# Side-chain replacements in a minibinder against a mycobacterial PUA domain protein

The target was a PUA domain-containing protein from a Mycobacterium species: MRYAAEAAGSLTLDEGAVRAVVAQRRSLLAAGITTISGRFYAGDVVELRGPDATMVARGVVAYDATELATMMGRSTTDLPGELRRPAVHADDLVAVQPAK

The starting design was a minibinder of 83 residues: SILSAFEDFFITYAALFSDPNNEELREKLRALTYALNDEEIRKEFEEAMEILKTDEKAFKEAFNELGYKVLLIYKEVRRKAAQ

Predicted starting complex, target first:
Amino acid sequence: MRYAAEAAGSLTLDEGAVRAVVAQRRSLLAAGITTISGRFYAGDVVELRGPDATMVARGVVAYDATELATMMGRSTTDLPGELRRPAVHADDLVAVQPAK
Amino acid sequence: SILSAFEDFFITYAALFSDPNNEELREKLRALTYALNDEEIRKEFEEAMEILKTDEKAFKEAFNELGYKVLLIYKEVRRKAAQ
Repeated sequence: MRYAAEAAGSLTLDEGAVRAVVAQRRSLLAAGITTISGRFYAGDVVELRGPDATMVARGVVAYDATELATMMGRSTTDLPGELRRPAVHADDLVAVQPAK
Repeated sequence: SILSAFEDFFITYAALFSDPNNEELREKLRALTYALNDEEIRKEFEEAMEILKTDEKAFKEAFNELGYKVLLIYKEVRRKAAQ
């Protein structure tokens, strides 16, 4: 999956989710999303931003924006089975490299 | 279009979930419940707003149930439009 395309939207993450995605290279779970912006569908590229709005990664979402809107802030075990996949799988994430 | 109204609903819904006391978002979402043309959704929205006045945890549970119900309706409308 190419990540050079213009992002269709963005997800704002809490600090724990930033650490999980950037430092630990783990999948982004819906529980770590605090804000959704834009109109996008499963398979679209979105920006992942920390609480200070700094972009920390780009990724391919597994769900439409409408689906994610109903999943935000909920643990995986509290979601219906079809919504229990990560919001962005680790294999579909690219962390932003800081400029030197 | 009706699909666009659903999509606007979810954008506003997600924003309100994170900022429940935002009057502008509440009024925008209320207007969108009328655009969806579903009396049950309108009633459930107003019930959730009443709960918000006294119990934020109960509000979030009711609001989650509302969101999921609207999502199921939207998926069916979208599926029919794709045929």

The site centered on a target helix bearing Thr66, Glu67, Ala69 and Thr70. The binder covered it with Phe10, Tyr13 and Ala14 from helix 1 and Leu71, Tyr74 and Lys75 from helix 4. Salt bridges joined binder Glu7 and Asp8 to target Arg39, binder Lys75 to target Glu67, and binder Arg78 to target Asp64. Binder Asn64 and Tyr68 reached the loop region beyond the target helix.

All structures and effects here came from a model's prediction of the interface, not from measurement. Each candidate was made from the best design so far, called the template, and compared with it.

## Ser4→Asp and Tyr13→His

The first candidate combined Ser4→Asp with Tyr13→His in helix 1 and was predicted to bind worse. Ser4 had only grazed target Arg39, while Tyr13 had rested on target Ala69. The altered binder could not be placed with confidence, so neither replacement could be singled out.

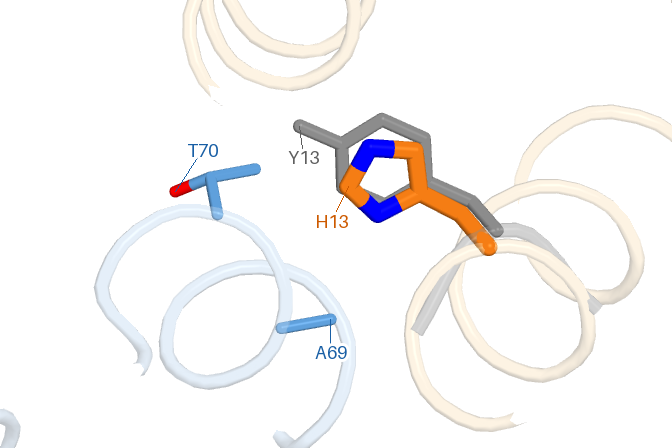
Tyr13→His beside target Ala69 and Thr70, with the old side chain in gray, the new one in orange and target residues in blue. Only one of the repeated predictions is pictured each time, with dashes for its possible hydrogen bonds; the text goes by what most predictions agree on, which may be fewer bonds.

## Lys80→Arg

With Lys80→Arg, computed binding stayed about the same. Neither side chain made a lasting contact with the target from this position late in helix 4. Elsewhere, binder Glu7 gained packing against target Arg39 and binder Asp8 lost its salt bridge to it. The template was kept.

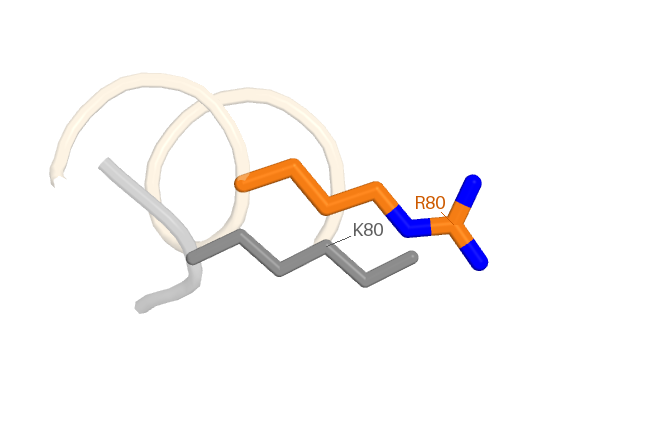
Lys80→Arg, with no target residue near enough to be drawn.

## Arg78→Ile

Arg78→Ile in helix 4 was computed to be unfavorable. The arginine had paired with target Asp64, which a short, uncharged isoleucine cannot do. Losing that salt bridge was the likely cause, although the candidate gave no reliable pose to inspect.

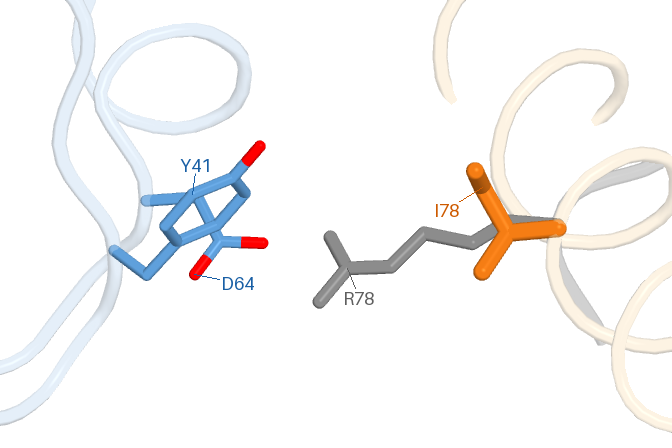
Arg78→Ile near target Tyr41 and Asp64.

## Tyr68→Phe

Computed binding went down with Tyr68→Phe. This helix 4 tyrosine had lain against target Pro80 and Leu83 and hydrogen-bonded to target Glu82. Phenylalanine keeps the ring and lacks only the hydroxyl, which suggested that the hydrogen bond mattered, but the new complex was too uncertain to confirm it.

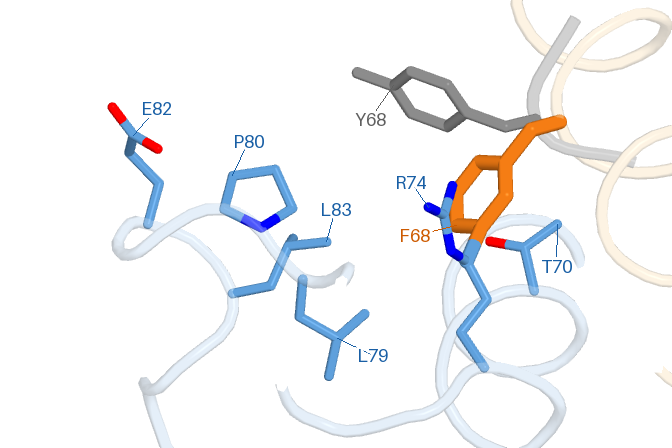
Tyr68→Phe among target Arg74, Pro80, Glu82 and Leu83.

## Tyr68→Met

Tyr68→Met, at the same position, was predicted to bind worse. Methionine is hydrophobic and flexible, but it offers neither a flat ring for target Pro80 and Leu83 nor a hydrogen-bond donor for target Glu82. No convincing pose emerged, and the missing hydroxyl was a plausible cause common to both replacements.

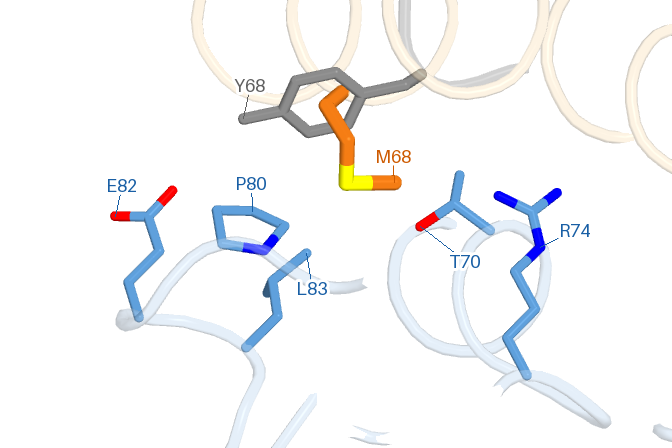
Tyr68→Met facing target Pro80, Glu82 and Leu83.

## Phe10→Ile and Leu71→Ile

Together, Phe10→Ile and Leu71→Ile were computed to be unfavorable. Both original residues had sat on the central target helix, Phe10 against its Thr66, Ala69 and Thr70, and Leu71 against its Thr66, Glu67 and Thr70. Isoleucine branches close to the backbone and may have fitted poorly at either position. The binder's placement was uncertain, and the starting design remained the template.

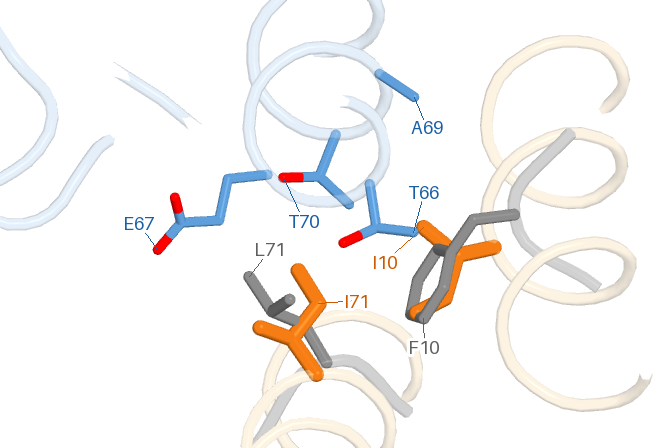
Phe10→Ile and Leu71→Ile over target Thr66, Glu67, Ala69 and Thr70.

## Asn64→Tyr

The candidate carrying Asn64→Tyr in helix 4 was predicted to bind far better and became the template. Asparagine had leaned on target Arg74. Tyrosine kept that contact and added a hydrogen bond to the backbone of target Met72. Its greater length probably brought a polar group to backbone that asparagine had not reached.

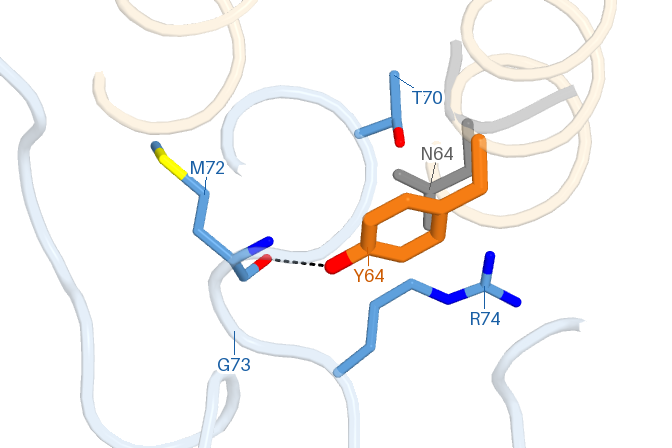
Asn64→Tyr beside target Thr70, Met72, Gly73 and Arg74.

## Phe10→Ser and Lys75→Glu

When Phe10→Ser was paired with Lys75→Glu, computed binding went down. The binder took a different pose. Ser10 left the central helix for target Gly81 and Leu83, hydrogen-bonding to the backbone of target Glu82 and Leu83, while Glu75 bonded to target His89. In the old pose the pair would have removed a large packing group and set an acid against target Glu67, and either change could have prompted the move.

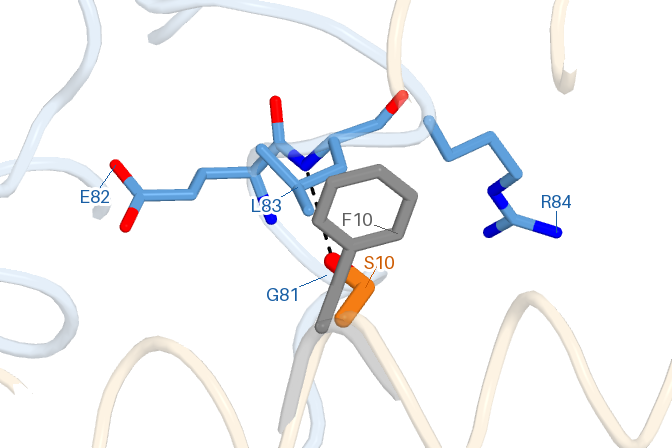
Phe10→Ser near target Gly81, Glu82, Leu83 and Arg84, with the old binder laid onto the new pose.

## Tyr64→Phe and Tyr68→Leu

Tyr64→Phe with Tyr68→Leu was computed to be strongly unfavorable. Phe64 lay against target Thr70, Arg74 and Leu79 but had no bond to the target Met72 backbone. Leu68 kept target Pro80 and lost both Leu83 and the bond to Glu82. Hydrophobic contact apparently did not make up for the two tyrosines, though their shares could not be separated.

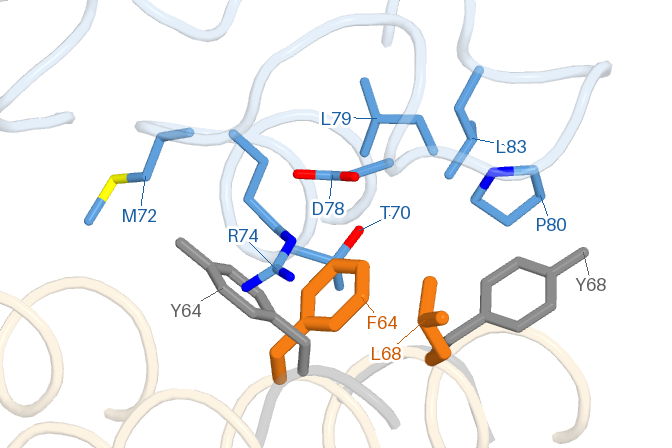
Tyr64→Phe and Tyr68→Leu among target Thr70, Met72, Arg74, Leu79, Pro80 and Leu83.

## Tyr13→Met and Leu71→Asn

With Tyr13→Met and Leu71→Asn, computed binding went down sharply. In the template, Tyr13 had covered target Ala69 and Thr70, and Leu71 had covered target Thr66, Glu67 and Thr70. The candidate had no dependable pose. A polar amide in the middle of this packing was plausibly costly, but losing the ring may also have contributed.

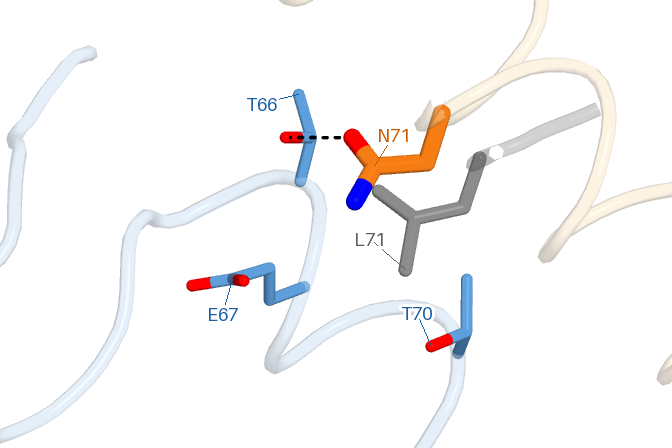
Leu71→Asn over target Thr66, Glu67 and Thr70.

## Arg78→Ile alongside Tyr64

Arg78→Ile was tried again, now in the template containing Tyr64, and was predicted to bind worse. This time the contacts could be read: the salt bridge to target Asp64 was gone, and isoleucine found no stable partner in its place. That strengthened the case for a charge pair here.

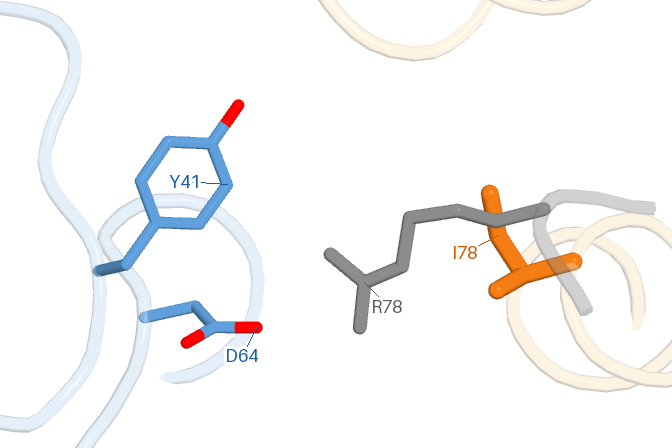
Arg78→Ile with target Tyr41 and Asp64.

## Glu7→Leu

On its own, Glu7→Leu in helix 1 was computed to be highly unfavorable. Glutamate had formed a salt bridge with target Arg39, and with leucine the binder could no longer be placed reliably. A purely hydrophobic side chain seemed ill suited to this spot beside a positive charge.

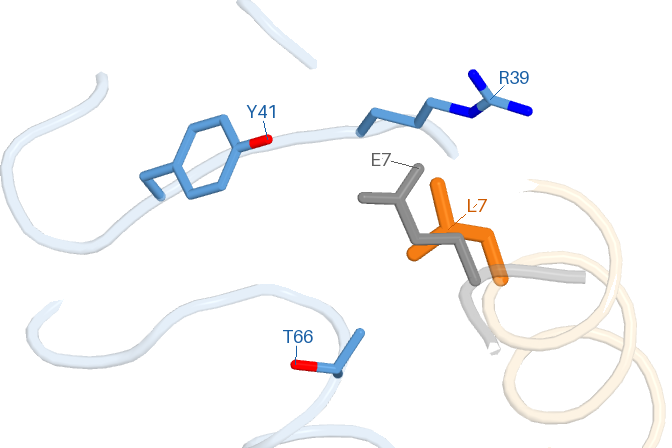
Glu7→Leu near target Arg39, Tyr41 and Thr66.

## Phe17→Lys

With Phe17→Lys in helix 1, computed binding went up, and the replacement was carried forward. Phenylalanine had made no persistent contact. Lysine lay along target Met72 and hydrogen-bonded to the backbone of target Ala69, Thr70 and Met72. The end of a helix exposes carbonyl oxygens, and the lysine's ammonium group probably capped them. Binder Tyr64 lost its own bond to the Met72 backbone in this candidate.

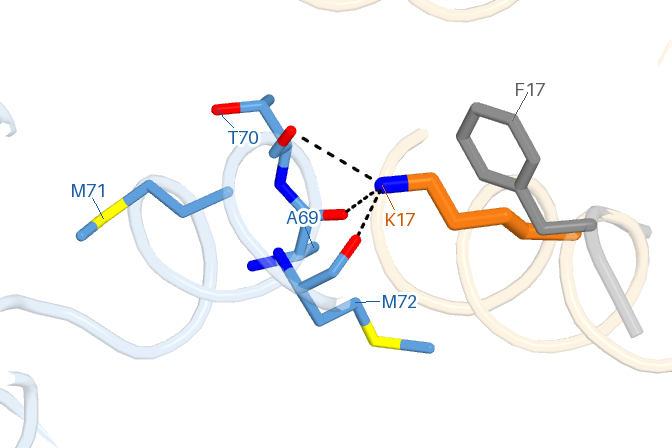
Phe17→Lys beside target Ala69, Thr70, Met71 and Met72.

## Phe10→Leu and Ser18→Ala

The helix 1 pair Phe10→Leu and Ser18→Ala was computed to be favorable and entered the template. Leu10 kept target Thr66 but gave up Ala69 and Thr70. Ala18 lost serine's hydrogen bond to the backbone of target Thr34 and only brushed that residue and target Met72. Binder Glu7 did gain packing against Thr66, but the contacts did not readily explain the result or show which replacement was responsible.

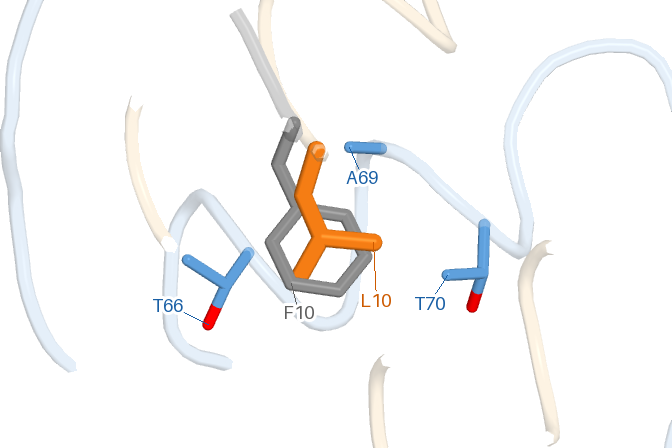
Phe10→Leu over target Thr66, Ala69 and Thr70.

## Ile11→Leu and Tyr64→Asn

A candidate with Ile11→Leu and the reversion Tyr64→Asn was predicted to bind better, and both were retained. On helix 1, Ile11 had by now only skimmed target Arg39 and Ala65, whereas leucine, which branches farther out, settled against both. Position 64 touched target Arg74 with either side chain. The tyrosine may have become dispensable once binder Lys17 engaged the target Met72 backbone, but neither replacement was tested alone in this template.

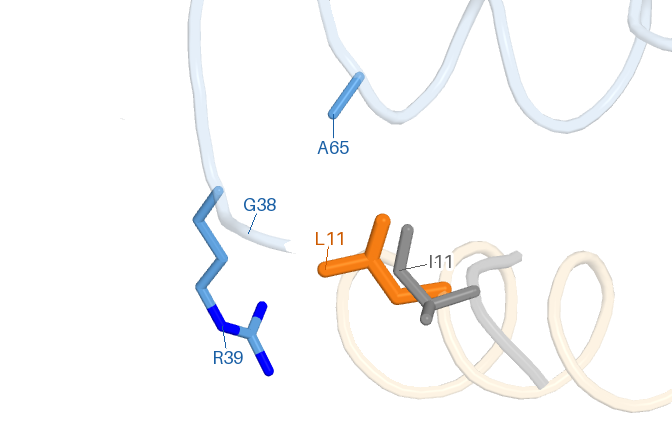
Ile11→Leu next to target Gly38, Arg39 and Ala65.

## Asp8→Leu

Asp8→Leu in helix 1 sent computed binding down. A salt bridge to target Arg39 gave way to a glancing touch, and binder Leu11 lost its contact with target Ala65. Either loss may have mattered, although the same bridge had vanished without apparent cost in the Lys80→Arg candidate.

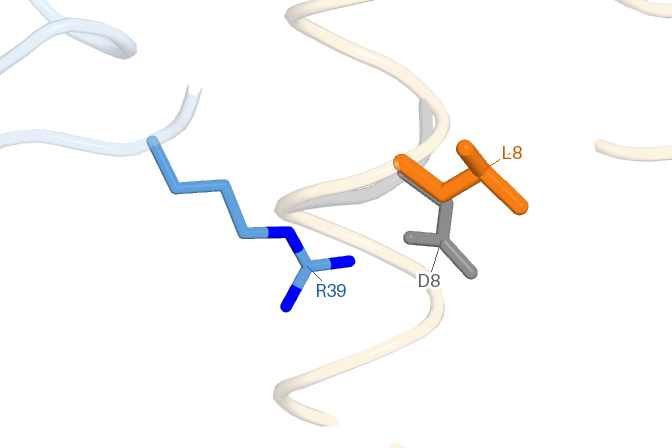
Asp8→Leu beside target Arg39.

## Tyr13→Ser

Tyr13→Ser was computed to be unfavorable. The ring had covered target Ala69 and Thr70, while the small serine made no consistent contact. Binder Lys17, one turn away, also lost its bonds to the backbone of target Ala69 and Met72. The tyrosine may therefore have both supplied packing and helped position the lysine.

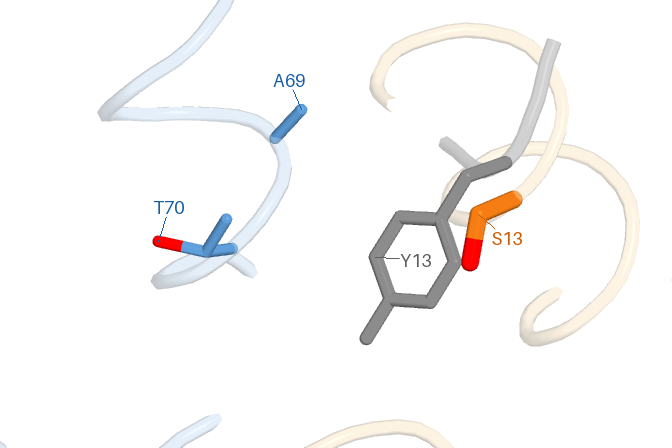
Tyr13→Ser opposite target Ala69 and Thr70.

## Glu7→Gln and Tyr74→Trp

With Glu7→Gln and Tyr74→Trp, the candidate was predicted to bind worse, leaving the template unchanged. Position 7 traded packing on target Thr66 for a hydrogen bond to target Tyr41, and Trp74 met Thr66 as tyrosine had. Binder Arg78 gained contact with Tyr41, while binder Leu11 again lost target Ala65. The lost charge or the larger ring may have shifted the fit.

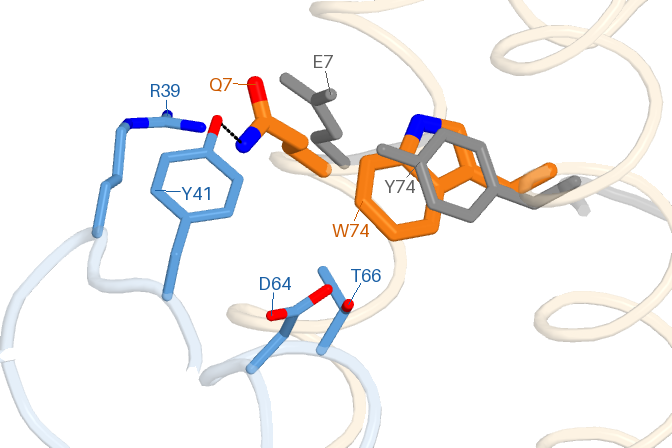
Glu7→Gln and Tyr74→Trp among target Arg39, Tyr41, Asp64 and Thr66.

## The final design

The best design overall was this sequence: SILSAFEDFLLTYAALKADPNNEELREKLRALTYALNDEEIRKEFEEAMEILKTDEKAFKEAFNELGYKVLLIYKEVRRKAAQ

It carried Phe10→Leu, Ile11→Leu, Phe17→Lys and Ser18→Ala, all in helix 1, with position 64 back at asparagine. It was predicted to bind far better than the starting design, and its interface was modelled with confidence.

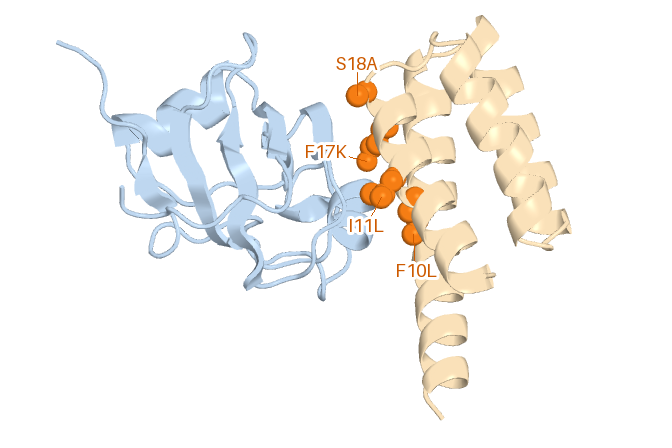
The final complex, with the target in pale blue, the binder in pale orange and the side chains that differ from the start as orange spheres.

## What this target wanted from a binder

The predictions favored nonpolar packing over target Ala65, Thr66, Ala69 and Thr70, supplied by binder Leu10, Leu11, Tyr13, Ala14, Leu71 and Tyr74. They also favored a long hydrogen-bond donor reaching the target backbone around Met72, a role filled first by binder Tyr64 and then by Lys17. At binder position 68 they preferred tyrosine, with a ring for target Pro80 and Leu83 and a hydroxyl for target Glu82.

Around that center, the predictions favored complementary charges: binder Glu7 and Asp8 near target Arg39, binder Lys75 against target Glu67, and binder Arg78 against target Asp64. Of the binder's two acids, only Asp8 held a salt bridge in the final model, where Glu7 rested on target Thr66.

The clearest changes to avoid, by these predictions, were hydrophobic replacements at binder positions 7, 8 and 78, removal of the Tyr68 hydroxyl, and shrinking Tyr13 to serine. Polar residues or isoleucine at binder positions 10 and 71, and charge reversal at 75, were also disfavored, but were tested only in pairs.